Sequence variants of an antibody Fv against a plant chitinase

The surface covered by this binder is a mixed one: a greasy, partly aromatic helical patch lies beside a more polar loop that carries a glutamine, a tryptophan and a glutamate. It belongs to a chitinase from a flowering plant (Mesangiospermae), an enzyme that cuts chitin; the sequence studied may be a single domain of it. The binder was an antibody Fv, with heavy-chain residues marked H: and light-chain residues marked L:. Numbering simply ran along each chain and did not follow an antibody scheme. All structures and all changes in binding were computed; none was measured.

Target chitinase: MTVQPPKPSSHAVITGQWEPSTTDRAAGRVPGFGVITNIVNGGIECGHGHDNCVADRIGFYKRYCNIFGIGYGGNLDCYKQSPFA
Starting binder: VH: QVQLQESGPGLVKPSETLSLTCAVSGYSISSGIFWGWIRQPPGKGLEWIGSIFLSIPPDYNPSLKSRVTISVDTSKNQFSLKLSSVTAADTAVYYCAGRSLFIAGIHNWGQGTLVTVSS VL: QSVLTQPPSVSAAPGQKVTISCSGSSSNIGFGYVSWYQQLPGTAPKLLIYDNNKRSSGIPDRFSGSKSGTSATLGITGLQTGDEADYYCGTIDDSLGDVFGGGTKLEIK

This is the structural model for those sequences.
Amino acid sequence: MTVQPPKPSSHAVITGQWEPSTTDRAAGRVPGFGVITNIVNGGIECGHGHDNCVADRIGFYKRYCNIFGIGYGGNLDCYKQSPFA
Amino acid sequence: QVQLQESGPGLVKPSETLSLTCAVSGYSISSGIFWGWIRQPPGKGLEWIGSIFLSIPPDYNPSLKSRVTISVDTSKNQFSLKLSSVTAADTAVYYCAGRSLFIAGIHNWGQGTLVTVSS
Amino acid sequence: QSVLTQPPSVSAAPGQKVTISCSGSSSNIGFGYVSWYQQLPGTAPKLLIYDNNKRSSGIPDRFSGSKSGTSATLGITGLQTGDEADYYCGTIDDSLGDVFGGGTKLEIK
């Protein structure tokens, strides 16, 4: 069994409280909306380059941010992130 | 400048529901802020109760989750706390607080309001 | 008691330096960014340090933070009588949510 860093909650990421481990950073898992996608469905959607479902999630996220007048932040996709699980 | 002000009864009887409101001024409650509640029993440390962001379900301290409800009233620019079935252990200063999206640390704090649970 | 362990008190003379420790575990300090709060007597807490070592707006550079492994440290140099307060560390725990240290009372003598 391969030991992996713990998968953060979406809350810990979106509040900015999660600090990625060295293993997470090497895997491309950095704070931002992209790693939230990885938490939710990374095994299917992340780590294989452009993915239409990832792009759709980013589109929804941007619409909500625009409605509420908030910035998107960086690191929006998980195209080059290794999946958590 | 964002300002937060707690309001509600200072005395609550055991087994009843503690109910507080936080009025937000200088900023829209619909903006990108996680709104939350933290309490501090007299002479003791800080305890996070929970937080809420827009229409996303609230996140609660697991030790309180069964008794706590946090909600937002956008028309009044307020958010609230309800803590059911209170005991003397719930006596504390209650702070409302704000945290920005993707920025760690609790940047905005209310002045705090003491709630005493007593017969 | 508190998930994060801090010394109950520290003391030093004006102009000197202190450090305040905060000990946790891989599920909290080893997992999330550490913040530090100052609570002056009779007031709400105020954010001093976030993201382990970044000063909040308006906080002078004599306040500093650092993190190593599962421990964090607040450093205060050039101590002034107005620094007399309670200091709390805080972080996110991967299962408990936000957790705080028990607080450290700084006395200036």

In the starting model, the heavy chain covered the target's His11, Val13, Ile14 and Thr15, and reached Phe68. The light chain held the Gln17 to Glu19 loop and touched Pro6, Pro8 and Ala12. L: Lys67 formed a salt bridge with the target's Glu19, and L: Asn52 hydrogen-bonded to the same residue. Each variant below was built on the best design so far and compared with it.

The first variant carried H: Phe102 to Ile, in CDR-H3. The phenylalanine lay against the target's Val13, Ile14 and Gly32, and its backbone hydrogen-bonded to the backbone of Ile14. With this mutation, the overall complex was predicted to be far more loosely bound, and the starting design was kept. The isoleucine could not be placed reliably. It is greasy too, but smaller and not aromatic, so it probably could not replace the broad ring on this patch.

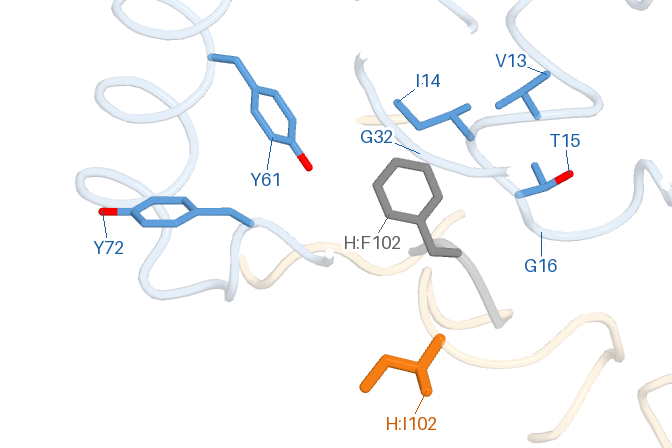
Close-up of H: Phe102 to Ile, laid onto the earlier design's pose near the target's Val13, Ile14 and Gly32, with the old side chain in gray, the new one in orange and the target's residues in blue. Throughout, dashed lines are the polar contacts of just the one model drawn; a bond that most other predictions lack is treated as absent in the text.

The next variant carried H: Ser51 to Asp, in CDR-H2, where the serine had only slight contact with the target's His11. The effect on target engagement was predicted to be a large improvement, and this became the best design so far. Asp51 formed a hydrogen bond to His11, while H: Asp59 gave up its own bond to that residue. L: Tyr33 also settled against Gln17, although H: Arg99 lost its contact there and L: Phe31 left Ala12. An acid probably suits histidine, which is polar and can carry a positive charge.

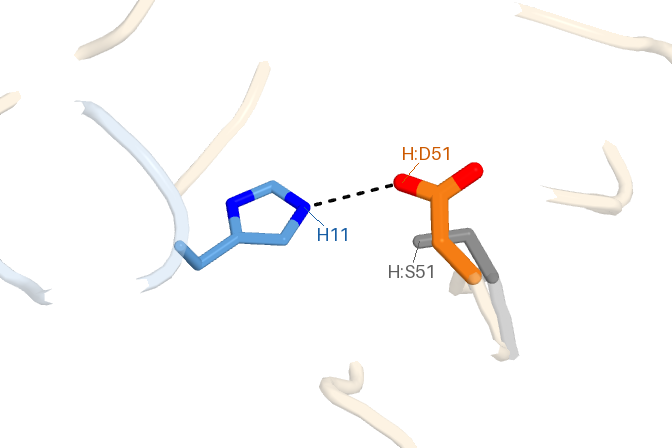
Close-up of H: Ser51 to Asp beside the target's His11.

Two mutations were then combined: H: Ser30 to Gly in CDR-H1 and L: Tyr33 to Asp in CDR-L1. Ser30 touched the target's Phe68. Tyr33 lay against Gln17, Trp18 and Glu19, and its backbone hydrogen-bonded to that of Gln17. The binder's grip on the target was predicted to be greatly loosened, and the variant was dropped. Neither new residue had a dependable position. Aspartate would lose the aromatic ring and put a negative charge near Glu19, a likely reason, though the two changes were not separated.

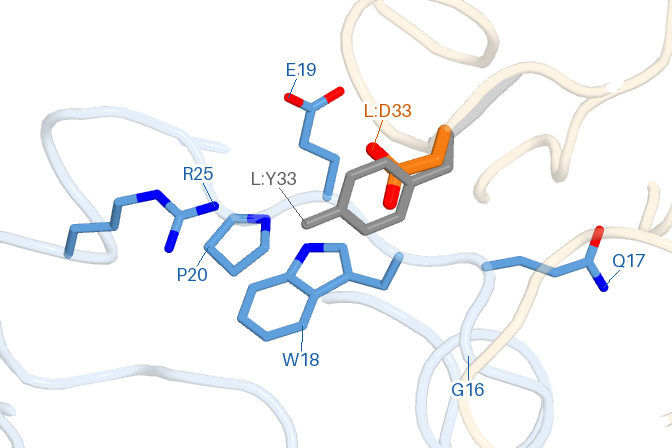
Close-up of L: Tyr33 to Asp, laid onto the earlier design's pose, with the target's Gln17, Trp18 and Glu19.

A triple variant followed: H: Phe34 to Gln in CDR-H1, H: Asp51 to Leu in CDR-H2 and L: Ile92 to Tyr in CDR-L3. Phe34 packed against the target's Ile14 and Thr15, Asp51 held its hydrogen bond to His11, and Ile92 rested on Ala12 and Gln17. Together these mutations were predicted to make binding much weaker, and the best design so far was unchanged. None of the three replacements could be placed with any certainty. Leucine cannot form the side-chain hydrogen bond that Asp51 made, which may have contributed, but the blame cannot be divided.

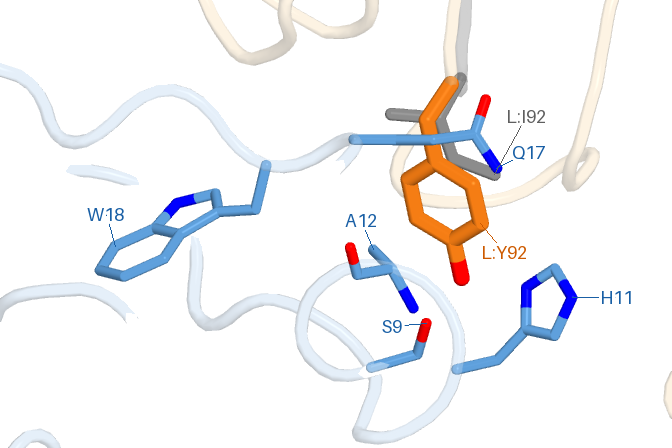
Close-up of L: Ile92 to Tyr, laid onto the earlier design's pose, near the target's Ala12 and Gln17.

Another triple variant carried H: Ser30 to Leu in CDR-H1, L: Gly32 to Ala in CDR-L1 and L: Asp51 to Ser in CDR-L2. Ser30 touched the target's Phe68, Gly32 lay loosely near Gln17, Trp18 and Glu19, and L: Asp51 only grazed Gly16. Where these mutations were made, the binder's predicted affinity climbed clearly, and the variant was carried forward. Leu30 still lay on Phe68, Ala32 kept a light touch on Gln17 and Glu19, and L: Ser51 had no lasting contact. L: Phe31 lost its packing on Trp18. A larger, greasier residue against Phe68 is a plausible source of the gain, but it was not tested alone.

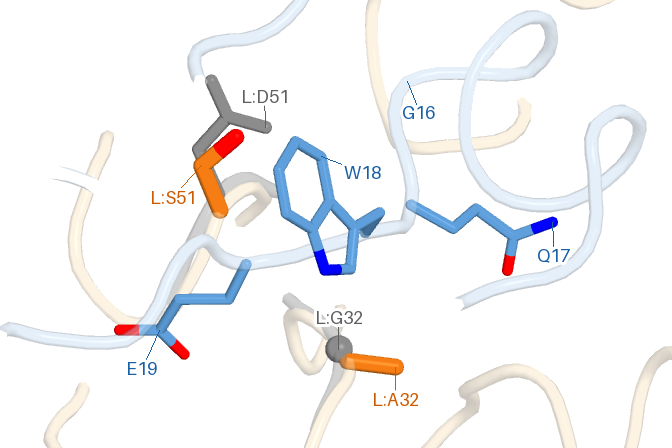
Close-up of L: Gly32 to Ala and L: Asp51 to Ser near the target's Gly16, Gln17, Trp18 and Glu19.

Position H: 102 was then changed from Phe to Gly. As before, the phenylalanine covered the target's Val13, Ile14 and Gly32 and shared a backbone hydrogen bond with Ile14. With this mutation, the overall complex was predicted to be far more loosely bound, so the variant was not kept. The glycine had no reliable placement. Having no side chain, it could offer nothing in place of the ring, in line with the loss seen with isoleucine.

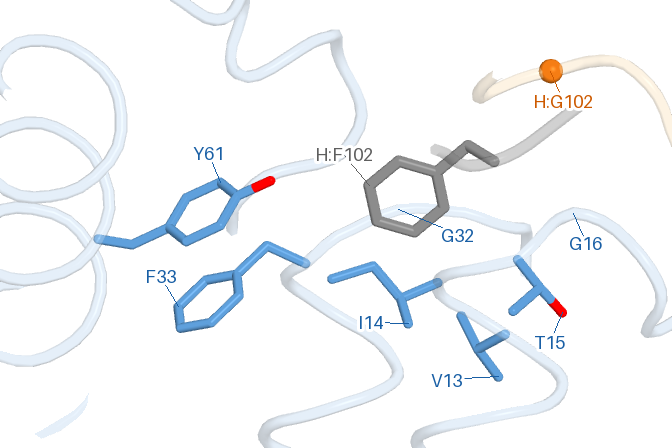
Close-up of H: Phe102 to Gly with the target's Val13, Ile14 and Gly32.

The following variant combined H: Leu101 to Ala in CDR-H3, L: Phe31 to Ile in CDR-L1 and L: Thr91 to Asn in CDR-L3. Leu101 packed on the target's Ile14, Phe31 held a backbone-to-backbone hydrogen bond with Glu19, and Thr91 sat at the edge of Gln17. The effect on target engagement was predicted to be a clear reduction, and the variant was set aside. Ala101 made only faint contact with Ile14. Ile31 kept the backbone bond and touched Pro6, Asn91 changed little, and H: Phe53 moved onto Ile14. The smaller side chain at H: 101 is one likely cause among three changes.

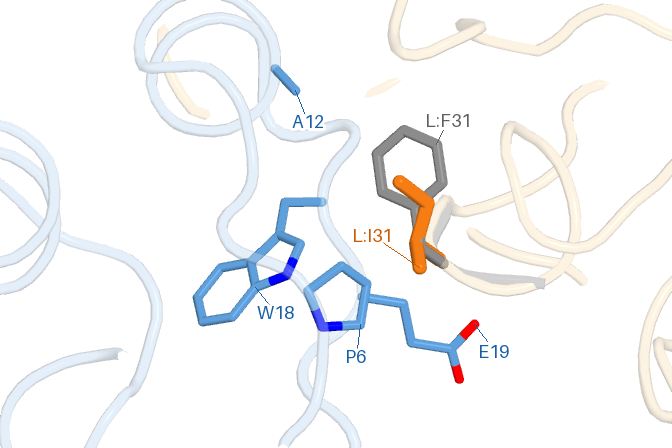
Close-up of L: Phe31 to Ile near the target's Pro6, Ala12, Trp18 and Glu19.

Next came H: Phe34 to Ile in CDR-H1 with L: Ala32 to Gly in CDR-L1, the latter restoring the starting residue. Phe34 lay on the target's Ile14 and Thr15, and Ala32 was only lightly in touch with Gln17 and Glu19. The binder's grip on the target was predicted to be clearly tightened, and this pair became the best design so far. Ile34 kept both contacts. Around it, H: Trp48 and H: Asp51 now packed on His11 and H: Phe102 reached Ile36, while H: Leu54 left Phe68. The slimmer isoleucine may have let its neighbors settle closer, though the glycine could also have helped.

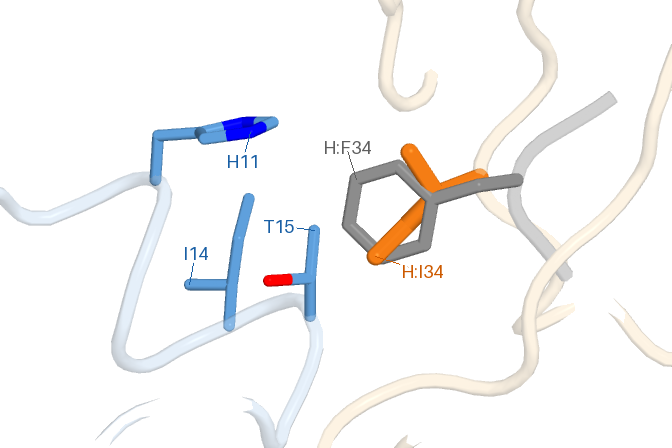
Close-up of H: Phe34 to Ile with the target's His11, Ile14 and Thr15.

In the next variant, H: Asp51 became Asn and H: Leu101 became Ile. Asp51 both hydrogen-bonded to and packed on the target's His11, and Leu101 lay against Ile14. The two mutations were predicted to make binding weaker, and the earlier design stood. Ile101 still covered Ile14, but Asn51 was left with slight contact to His11 and Thr15, even though H: Asp59 picked up a hydrogen bond to His11. Losing the acid's negative charge beside histidine is the likelier reason, without being proven.

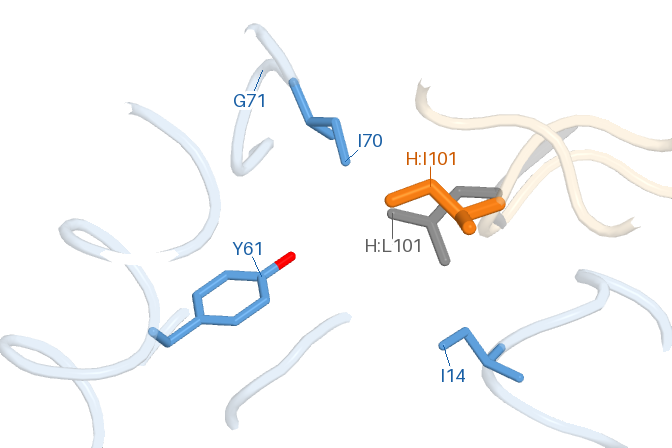
Close-up of H: Leu101 to Ile near the target's Ile14 and Ile70.

The pair H: Leu54 to Ile in CDR-H2 and H: Ile103 to Pro in CDR-H3 was tried next. Leu54 packed on the target's Tyr64 and Ile70, and Ile103 only skimmed Thr15 and Gly16. Where these mutations were made, predicted affinity slipped badly, and the variant was discarded. Ile54 lay on Phe68 and made a hydrogen bond to Tyr64 through its backbone. Pro103 had no steady contact, and the neighboring H: Phe102 lost Val13, Ile14 and its backbone bond. Proline's rigidity probably disturbed the loop, though the change at H: 54 may have added to the loss.

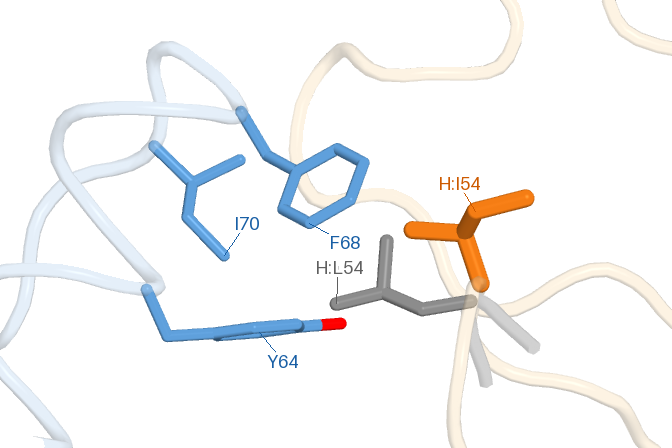
Close-up of H: Leu54 to Ile with the target's Tyr64, Phe68 and Ile70.

Position H: 54 was changed again, from Leu to Val, together with L: Thr91 to His in CDR-L3. Leu54 packed on the target's Tyr64 and Ile70, and Thr91 lightly touched Gln17. With this pair, the overall complex was predicted to be much more loosely bound, and nothing was carried forward. Val54 retained only a trace of contact with Tyr64, His91 touched Gln17 no more than threonine had, and H: Asp51 no longer packed on His11. Valine is shorter than leucine and may simply have fallen short of the patch.

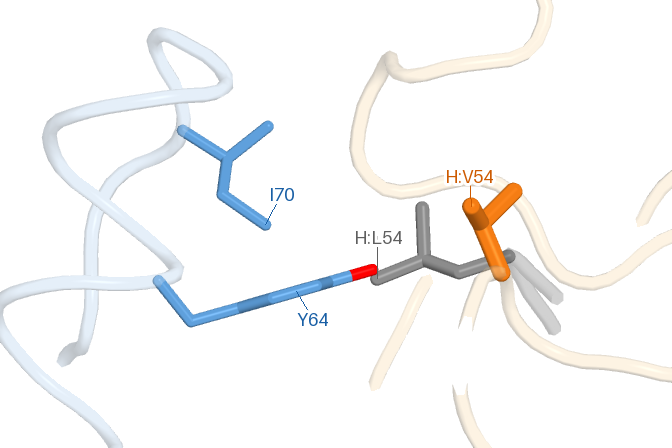
Close-up of H: Leu54 to Val near the target's Tyr64 and Ile70.

H: Phe102 to Ile returned, now on the improved design and paired with L: Asp98 to Gly in CDR-L3. Phe102 covered the target's Val13, Ile14, Gly32 and Ile36 and kept its backbone bond with Ile14, while Asp98 hydrogen-bonded to His11 and Gln17. The effect on target engagement was predicted to be a severe reduction, and the variant was rejected. Neither replacement could be placed reliably. The loss of the ring again offers a likely explanation, and glycine also removed a side chain that had made hydrogen bonds.

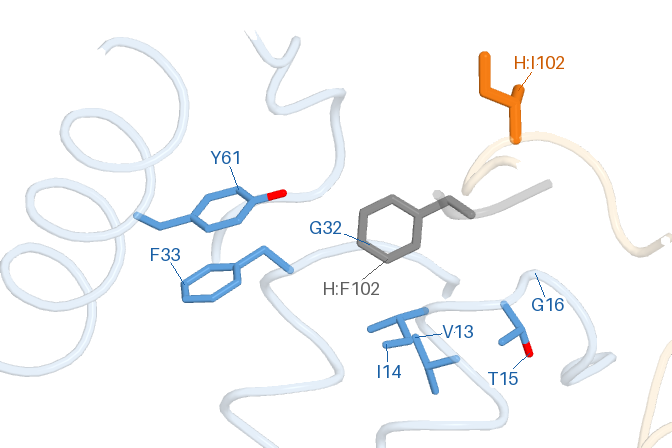
Close-up of H: Phe102 to Ile, laid onto the earlier design's pose, with the target's Val13, Ile14 and Gly32.

A single mutation, H: Asp59 to Glu in CDR-H2, followed. The aspartate packed on the target's His11. The binder's grip on the target was predicted to stay about as it was, so the existing design was retained. Glu59 also lay against His11, although L: Asp98 lost its hydrogen bond to that residue. Both side chains are acidic, which probably explains why the exchange was tolerated.

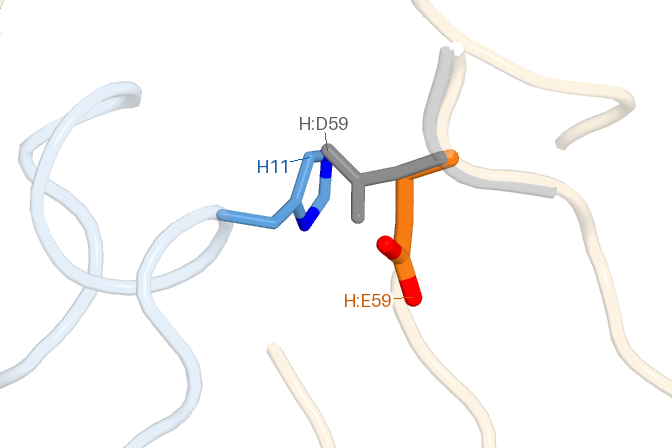
Close-up of H: Asp59 to Glu beside the target's His11.

Next, H: Arg99 to His in CDR-H3 was joined with L: Asp98 to Arg in CDR-L3. Arg99 packed on the target's Thr15, and Asp98 hydrogen-bonded to His11 and Gln17. This pair was predicted to make binding much weaker, and it was not adopted. His99 stayed on Thr15, but Arg98 merely packed on Gln17, with both hydrogen bonds gone. H: Asp59 gained a bond to His11, and H: Leu54 lost Ile70. Replacing an acid with a positive charge near histidine was probably unfavorable, though the heavy-chain change may also have mattered.

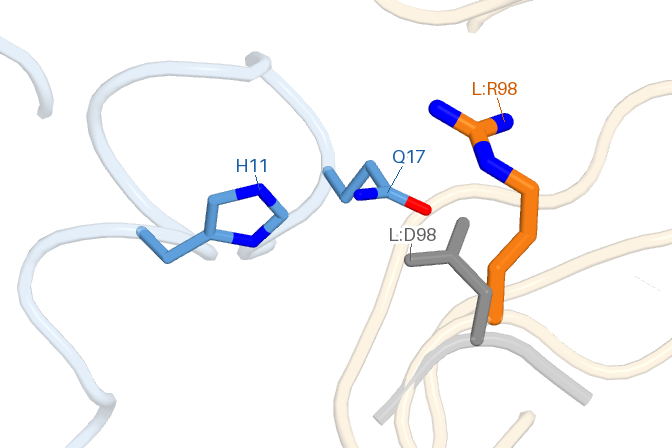
Close-up of L: Asp98 to Arg with the target's His11 and Gln17.

H: Leu54 to Ile was tested once more, this time with L: Gly32 to Arg in CDR-L1. Leu54 lay on the target's Tyr64 and Ile70, and Gly32 brushed Gln17, Trp18 and Glu19. Where these mutations were made, predicted affinity slipped clearly, and the best design so far was kept. Arg32 formed a hydrogen bond to the backbone of Pro6 and packed on Pro8 and Trp18. Ile54 kept Tyr64 but exchanged Ile70 for Phe68. L: Phe31 was displaced from Pro8 and Trp18, so the bulky arginine may have gained its contacts at a neighbor's expense.

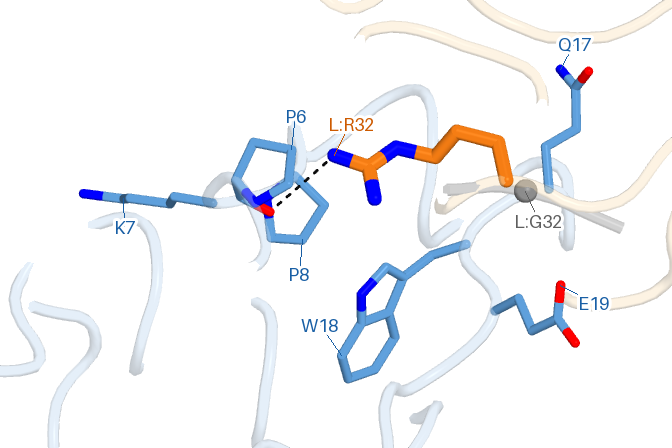
Close-up of L: Gly32 to Arg near the target's Pro6, Pro8 and Trp18.

The next pair was H: Ile103 to Leu in CDR-H3 and L: Asp98 to Glu in CDR-L3. Ile103 made slight contact with the target's Thr15 and Gly16, and Asp98 hydrogen-bonded to His11 and Gln17. With both in place, the overall complex was predicted to be about as tightly bound as before, and the existing design was kept. Leu103 behaved like isoleucine. Glu98 packed on His11 and Gln17 and kept the hydrogen bond to Gln17. Both swaps preserved the general chemistry, which fits the small effect.

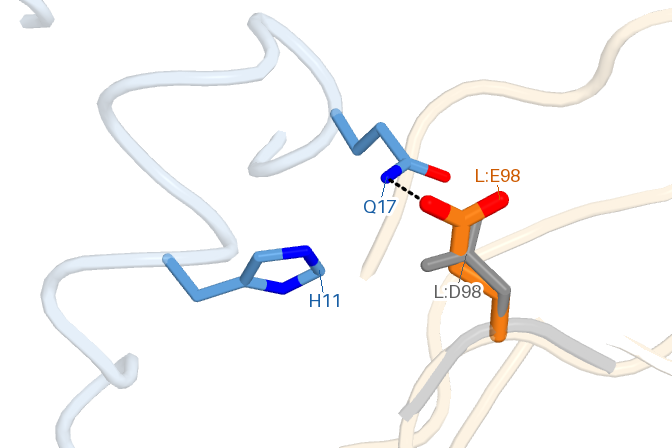
Close-up of L: Asp98 to Glu with the target's His11 and Gln17.

Two heavy-chain positions then went back to serine: H: Leu30 to Ser and H: Asp51 to Ser. Leu30 packed on the target's Phe68, and Asp51 hydrogen-bonded to and packed on His11. The effect on target engagement was predicted to be a clear reduction, so both original residues stayed. Ser30 still touched Phe68, but Ser51 made only slight contact with His11, and H: Trp48 lost its packing there. The missing acid probably accounts for much of the loss, in keeping with the gain when it was introduced alone.

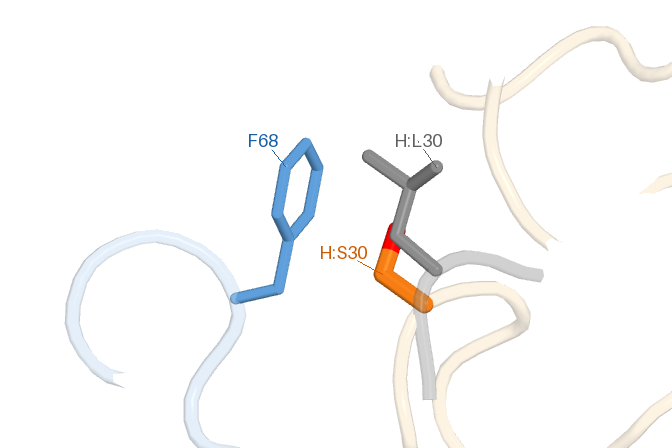
Close-up of H: Leu30 to Ser beside the target's Phe68.

H: Ile34 to Phe was then combined with H: Arg99 to Lys. Ile34 lay against the target's Ile14 and Thr15, and Arg99 against Thr15. The binder's grip on the target was predicted to be clearly loosened, and the variant was not carried forward. Phe34 gained His11, and Lys99 gained packing and a hydrogen bond with Gln17. Elsewhere, H: Trp48 lost His11, H: Leu54 lost Ile70 and L: Asp98 lost its bond to His11. The larger ring may have crowded its neighbors, but the contacts do not settle the matter.

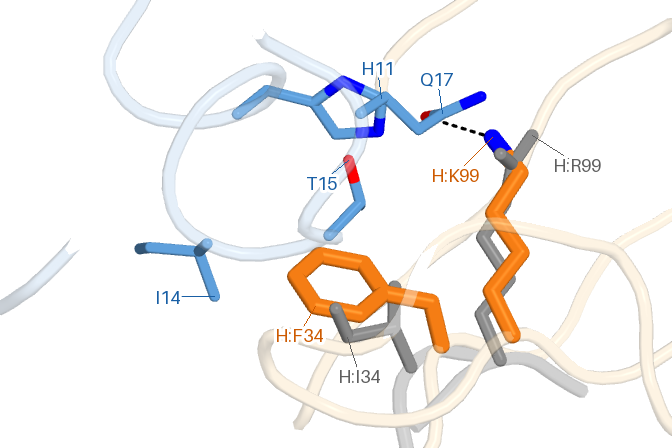
Close-up of H: Ile34 to Phe and H: Arg99 to Lys with the target's His11, Ile14, Thr15 and Gln17.

The best design overall was therefore the one that introduced H: Ile34 and restored L: Gly32. It differed from the start by H: Ser30 to Leu, H: Phe34 to Ile, H: Ser51 to Asp and L: Asp51 to Ser, and its predicted binding was far stronger.

Final binder: VH: QVQLQESGPGLVKPSETLSLTCAVSGYSILSGIIWGWIRQPPGKGLEWIGDIFLSIPPDYNPSLKSRVTISVDTSKNQFSLKLSSVTAADTAVYYCAGRSLFIAGIHNWGQGTLVTVSS VL: QSVLTQPPSVSAAPGQKVTISCSGSSSNIGFGYVSWYQQLPGTAPKLLIYSNNKRSSGIPDRFSGSKSGTSATLGITGLQTGDEADYYCGTIDDSLGDVFGGGTKLEIK

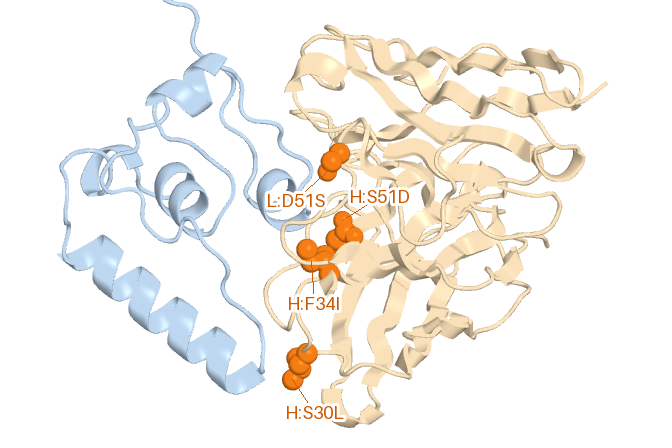
The whole final complex, with the target in pale blue, the binder in pale orange and the side chains that differ from the start as orange spheres.

Taken together, the predictions favored a binder that matched greasy residues to the helical patch and acids to His11. H: 102 called for phenylalanine over Val13, Ile14 and Gly32; isoleucine and glycine each failed there alone. H: 51 called for aspartate beside His11, since leucine, asparagine and serine all appeared in weaker variants. H: 59 accepted either acid, and L: 98 seemed to as well, whereas glycine and arginine at L: 98 came with large losses. Leucine looked best at H: 54 and H: 101, and probably at H: 30 against Phe68, while isoleucine was favored at H: 34; these preferences rest on combined mutations. On the light chain, L: Tyr33 was best left in place along the Gln17 to Glu19 loop. The predictions advised against proline at H: 103, a positive charge at L: 98 and, more tentatively, a bulky residue at L: 32.